Target, the crossover junction endodeoxyribonuclease RuvC: MIILGIDPGLATIGYGVIEKNTGRKPALKYVSCGLIETSPTEVRPERLKKINNELSRLIKKHKPNVLVMENLYFFKNLKTAIPVSQAGGVILLTAAKNNLPVFSFTPLQVKMTVTGFGRAEKTEVQSKIKKLLGLKELPKADDAADALAVALTYIIKET

Starting design, an 88-residue helical minibinder: NQESRIFKAVIIKSLGLVQQDLDDLEAEPSPSSEGFGDELLDKLEEMAEAVEEDPDLGAAQDELLRDIDRLTRAIRRFQRRLRRARNQ

In silico complex, binder last:
Amino acid sequence: MIILGIDPGLATIGYGVIEKNTGRKPALKYVSCGLIETSPTEVRPERLKKINNELSRLIKKHKPNVLVMENLYFFKNLKTAIPVSQAGGVILLTAAKNNLPVFSFTPLQVKMTVTGFGRAEKTEVQSKIKKLLGLKELPKADDAADALAVALTYIIKET
Amino acid sequence: NQESRIFKAVIIKSLGLVQQDLDDLEAEPSPSSEGFGDELLDKLEEMAEAVEEDPDLGAAQDELLRDIDRLTRAIRRFQRRLRRARNQ
Repeated sequence: MIILGIDPGLATIGYGVIEKNTGRKPALKYVSCGLIETSPTEVRPERLKKINNELSRLIKKHKPNVLVMENLYFFKNLKTAIPVSQAGGVILLTAAKNNLPVFSFTPLQVKMTVTGFGRAEKTEVQSKIKKLLGLKELPKADDAADALAVALTYIIKET
Repeated sequence: NQESRIFKAVIIKSLGLVQQDLDDLEAEPSPSSEGFGDELLDKLEEMAEAVEEDPDLGAAQDELLRDIDRLTRAIRRFQRRLRRARNQ
């Protein structure tokens, strides 16, 4: 079973790919992580199109069974809320076009599941990701590490 | 105006997610649940500040602040139940 985790955004979207093995070792295998990036100097429709194109490429490459994304609570201003919500809509549409079921978790659900502690610091979340995936080093991009945490949340809660 | 309508929709969605998280905490309480409640309270305070600062919301401002306060009180009641249970 292959899980694609998404940390949504417009300028930077984190992704993480984890394989869950049933009856084989290792039970959880790190596959890939990275960023989808768009430039703030590009017009909004082109930025959203790039997200669809890059996400479609990731889906074709990794053939995930599910897409898991983080639900954002609140944006303090409209300059952030509208663009990030539009990017979230593109992610949902891209998943639907590829017949990929989508699950969502709040930031609290992710922290609670991965660490068991809602006020956990980012370093504590990162340490747990490393332990669960058997990694010697974390991905350097925080958004990619966050996307791995989202994927792990699905695995822990739904399997 | 259009920006205020979008802002209202964002707050309403966010309150729904906070309610969902509270429901999850109440269904499966743990020793960490009080700390999780504190994080939800922090988010509600941020929302209340943003709603108070938007003069164009009109009557929606009062509606949103009442909804925020209702959830704040619900979380605090849940936290009090957790503390009482630990003291028994």

The site on RuvC has two neighbouring patches. One runs from the aromatic loop residues Tyr73 and Phe74 into a helix bearing Leu78 and Ile82. The other includes Thr106, the helical residues Leu108, Lys111 and Met112, and a loop from Gly116 to Arg119. The binder lays its first two helices across both.

Every structure and every effect on binding described here is computed by a prediction model, not measured. Each variant is made from the current lead and compared with it, beginning with the starting design.

Q: In which direction does D38E/D42E push predicted binding?

A: Nowhere; it stays about put, and the starting design remains the current lead. Both mutations lengthen an acidic side chain on the binder's second helix. Asp38 has a backbone hydrogen bond to the target's Arg119 and Asp42 a salt bridge to it, whereas neither glutamate holds a steady contact. These links to Arg119 appear dispensable here.

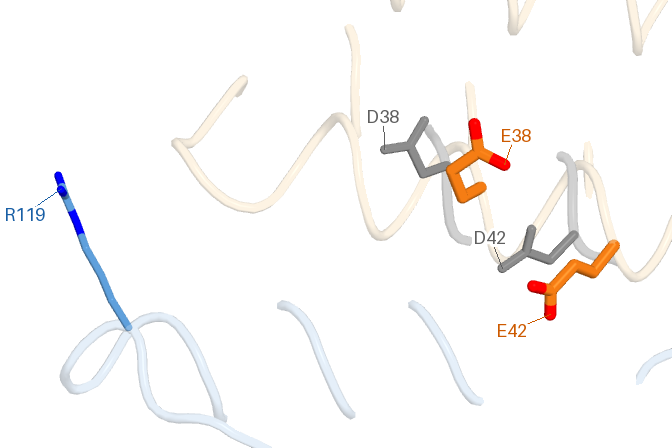
D38E/D42E beside the target's Arg119, with old side chains in gray, new ones in orange and target residues in blue. These views use one predicted model apiece and draw its polar contacts as dashes; the text follows the consensus of the predictions, so the two can differ.

Q: Is E39Y something I'd regret ordering, binding-wise?

A: No, it improves predicted binding and becomes the current lead. On the second helix, Glu39 lies against the target's Leu108 and forms a salt bridge with Lys111. Tyrosine gives up the charge pair but packs against both residues and reaches the target's Tyr73, while the binder's Asp38 gains a salt bridge to Arg119. A ring probably suits the nonpolar surface formed by the leucine and the lysine's hydrocarbon stem.

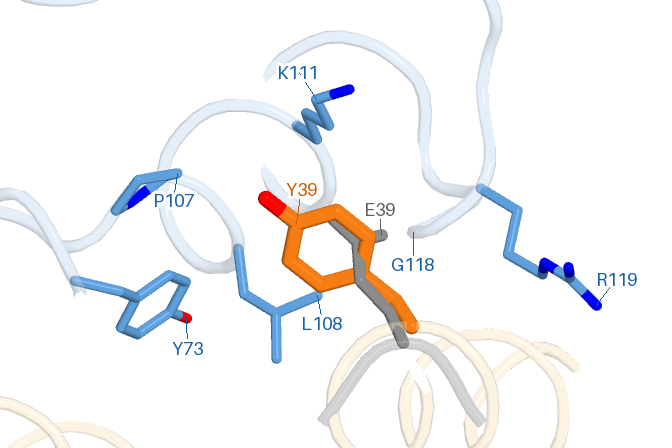
E39Y among the target's Tyr73, Leu108 and Lys111.

Q: Could you tell me whether L17G/Y39K tends to improve or spoil binding?

A: It is predicted to spoil it badly. In the current lead, Leu17 on the first helix rests on the target's Asn71, Tyr73 and Thr106, and Tyr39 covers Tyr73, Leu108 and Lys111. The variant cannot be placed reliably, so its contacts are unknown. Glycine removes a packing side chain and loosens helices, and lysine would bring positive charge near Lys111; either could be responsible.

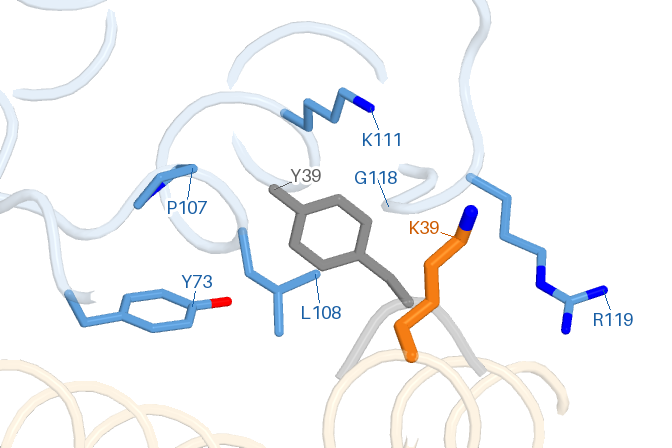
Y39K with the target's Tyr73, Leu108, Lys111 and Arg119.

Q: Does K43S bring about stronger binding than that of the current lead?

A: No, predicted binding weakens. Lys43, on the second helix, leans on the target's Tyr73, and with serine there the binder's placement becomes uncertain. Lysine's long carbon chain can lie along an aromatic ring, and serine is probably too short to do so.

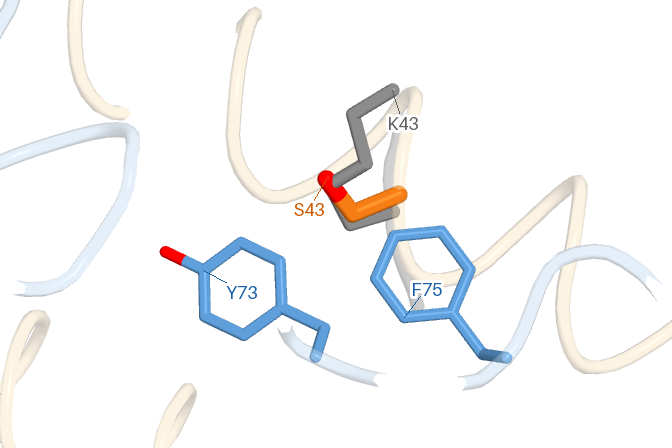
K43S next to the target's Tyr73 and Phe75.

Q: If D21W/F36Y were made, would binding suffer?

A: Yes, it is expected to suffer greatly. Asp21, on the first helix, hydrogen-bonds to the target's Tyr73 and Thr106. Phe36, on the second, nestles against the target's Leu108, Met112 and Gly116 to Gly118. No dependable arrangement emerges for the variant. Tryptophan puts bulk in place of a compact hydrogen-bond acceptor, and tyrosine adds a hydroxyl in a largely nonpolar spot, but their effects cannot be separated.

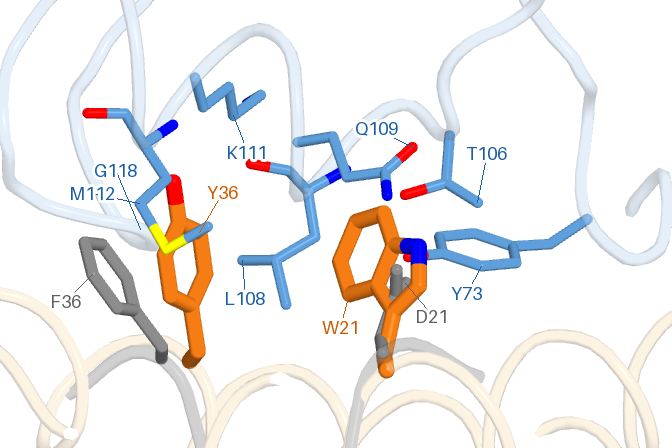
D21W/F36Y laid onto the earlier design's pose, near the target's Tyr73, Thr106, Leu108 and Met112.

Q: In your opinion, does L40K/A50L push affinity up or down?

A: Far down, by prediction. On the second helix, Leu40 touches the target's Leu108 and Ala50 its Phe74. The variant has no trustworthy fit to inspect. Lysine may bring a charge against nonpolar surface, leucine may crowd the aromatic loop, or both.

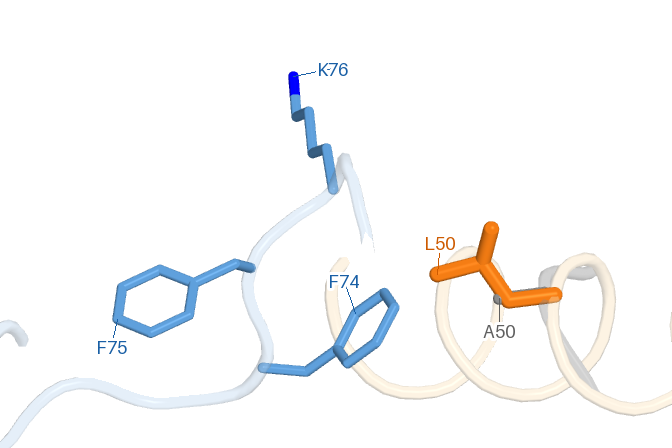
A50L laid onto the earlier design's pose, beside the target's Phe74, Phe75 and Lys76.

Q: In which direction does V10L push modelled binding?

A: Upward, so it joins E39Y in the current lead. Val10, on the first helix, contacts the target's Phe74 and Ala81. Leucine keeps both and extends to Ile82 and Ser85, suggesting that it fills space valine leaves open. The binder's Glu3 also picks up the target's Ile82, and Lys43 its Phe75.

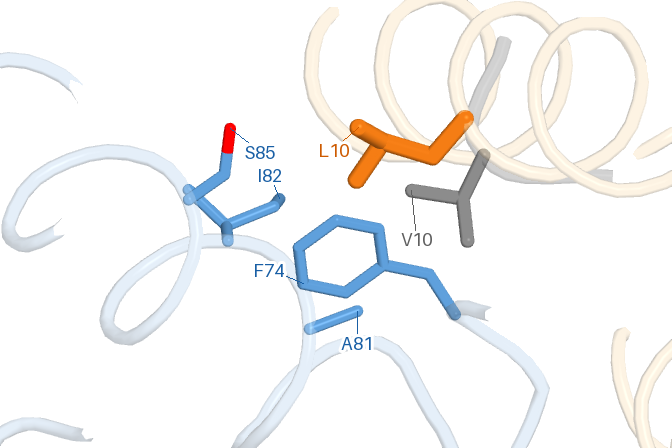
V10L among the target's Phe74, Ala81, Ile82 and Ser85.

Q: Would I regret ordering Y39E, as far as binding goes?

A: Probably; computed binding gets worse. Restoring glutamate recovers the salt bridge with the target's Lys111 and keeps contact with Leu108, but the binder's Leu10 slips off the target's Ala81 and Ile82. Again, aromatic packing at position 39 seems worth more than the charge pair.

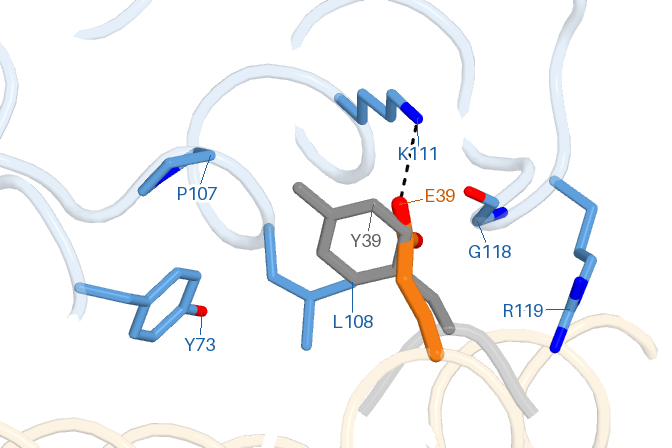
Y39E facing the target's Leu108 and Lys111.

Q: Does F7L tend to improve or spoil binding?

A: It tends to spoil it, in the prediction. Phe7, on the first helix, sits against the target's Leu78. Leucine keeps that contact and adds Phe74, yet the binder's Glu3 and Leu10 lose the target's Ile82, and Asp38 loses its salt bridge to Arg119. The cost may lie in these shifts elsewhere.

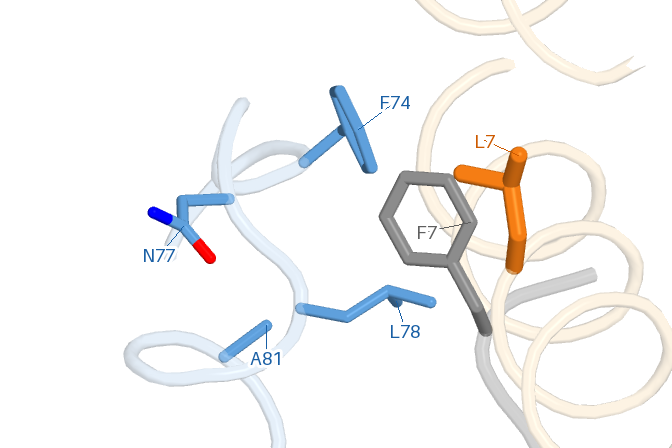
F7L near the target's Phe74, Asn77 and Leu78.

Q: Does D42Y give stronger binding than the current lead has?

A: No, modelled binding weakens. Tyrosine finds no lasting partner, the salt bridges from the binder's Asp42 and Asp38 to the target's Arg119 disappear, and Lys43 leaves the target's Phe75. Since D38E/D42E loses the position 42 bridge without evident cost, that loss alone is an unlikely explanation.

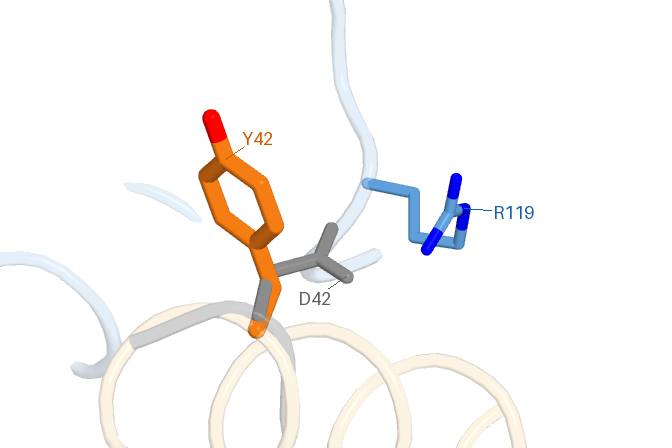
D42Y beside the target's Arg119.

Q: If Y39W/E46R were made, would binding suffer?

A: Yes, predicted binding would suffer. Tryptophan retains the target's Leu108 and Lys111 and adds Tyr73 and Pro107, while the binder's Asp38 stops packing against Arg119. Position 46, on the second helix, touches the target's Phe75 before and after its charge reversal. The contacts do not clearly explain the decline, and neither mutation can be singled out.

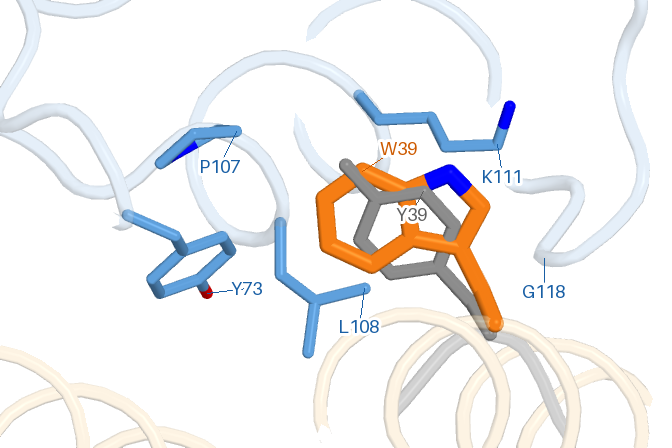
Y39W among the target's Tyr73, Pro107, Leu108 and Lys111.

Q: Would you say K13H/A85R moves affinity up or down?

A: Down, as computed. Lys13, on the first helix, only grazes the target's Asn71 and Phe74, and histidine makes no consistent contact. Position 85, on the third helix, has no steady partner in either form. The binder's Glu3 and Leu10 lose the target's Ile82, which may contribute, though which mutation causes this is unclear.

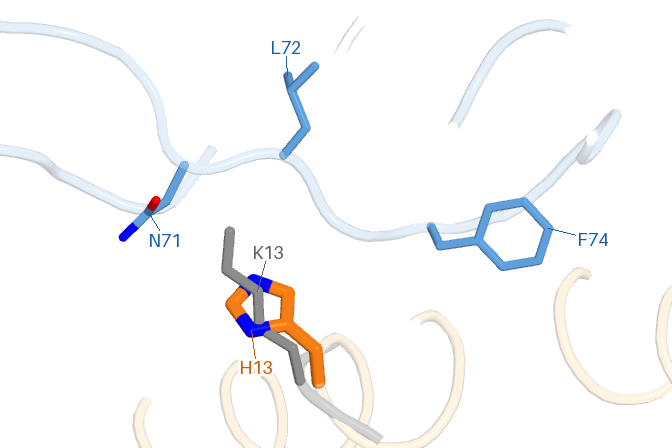
K13H near the target's Asn71, Leu72 and Phe74.

Q: Which way does K13R/S14G push predicted binding?

A: Upward, and both mutations enter the current lead. Where lysine hardly reaches, Arg13 hydrogen-bonds to the target's Asn71 and the backbone of Leu72. Gly14 gives up serine's hydrogen bond to the target's Phe74 backbone and just brushes Tyr73. Packing shifts too: Phe74 now meets the binder's Glu46 and Met47 instead of Leu10. Arginine's reach and the room left by glycine may both help the target's loop settle.

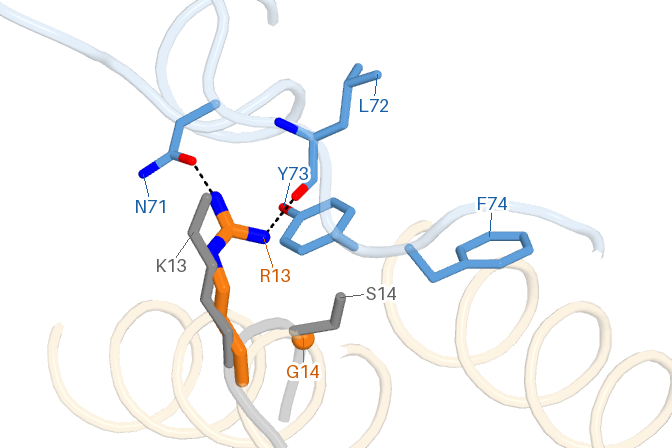
K13R/S14G along the target's Asn71, Leu72, Tyr73 and Phe74.

Q: Is F36W/E46D an order I'd regret, binding-wise?

A: No, it improves computed binding and becomes the current lead. Trp36 keeps phenylalanine's contacts with the target's Leu108, Met112, Phe117 and Gly118, and trades Gly116 for Lys111. Asp46 touches the target's Phe74, as glutamate does. The larger ring plausibly fills this hollow better, although the shorter acid could also contribute.

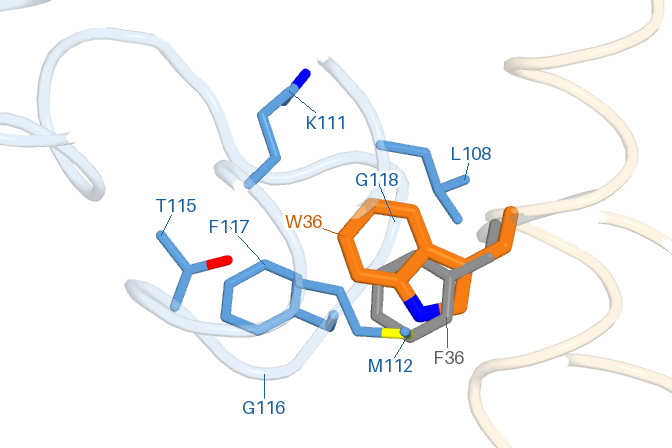
F36W among the target's Leu108, Lys111, Met112 and Phe117.

Q: Could you let me know whether F7L/D24I/M47I tends to improve or spoil binding?

A: It is predicted to improve it, and all three mutations are kept. On the first helix, Leu7 holds the target's Leu78 but drops Asn77, and Ile24 packs against Gln109, which aspartate only skims. On the second, Ile47 exchanges methionine's contact with the target's Phe74 for Phe75 and Leu78. The binder's Leu10 also gains the target's Ile82 and Ser85, and Ile11 gains Leu78. F7L alone fares worse in an earlier lead, so its companions or the changed surroundings probably make the difference.

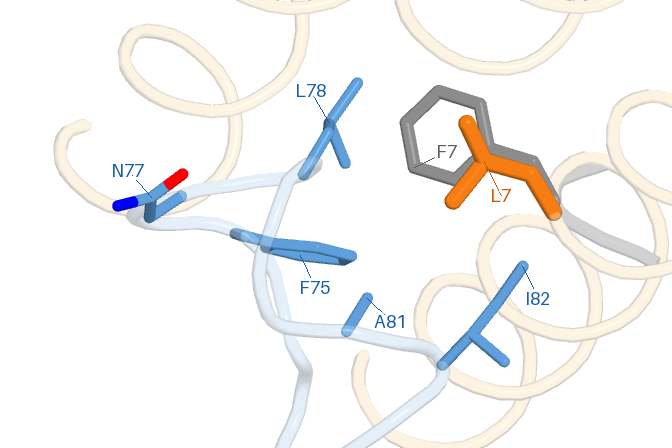
F7L with the target's Phe75, Asn77, Leu78 and Ile82.

This last variant is the best overall, with predicted binding far better than the start's. It carries F7L/V10L/K13R/S14G/D24I/F36W/E39Y/E46D/M47I.

Final design: NQESRILKALIIRGLGLVQQDLDILEAEPSPSSEGWGDYLLDKLEDIAEAVEEDPDLGAAQDELLRDIDRLTRAIRRFQRRLRRARNQ

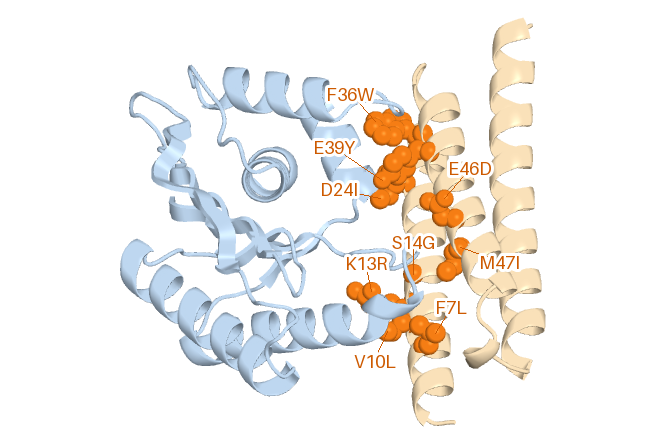
The final complex, with the target in pale blue, the binder in pale orange and side chains that differ from the start as orange spheres.

Against RuvC, the predictions favor nonpolar packing on both patches, with hydrogen bonds between them. Around the target's Leu108, Lys111 and Met112, they favor aromatic side chains at binder positions 36 and 39, here tryptophan and tyrosine, with Leu40 alongside. Along the target's Phe75 and its helix from Leu78 to Ser85, they favor aliphatic side chains, most clearly Leu10, accompanied by Ile47. In between, the best design keeps Leu17 and the long Lys43 against the target's Tyr73, with Asp21 bonding to Tyr73 and Thr106, and Arg13 to Asn71 and Leu72.

The predictions disfavor trading the binder's Tyr39 for a salt bridge, shortening Lys43 to serine and placing tyrosine at 42. Paired mutations also warn, less specifically, against glycine at 17, bulk at 21 or 50, and lysine at 39 or 40. Links to the target's Arg119 appear optional, and extra contacts alone do not guarantee better predicted binding.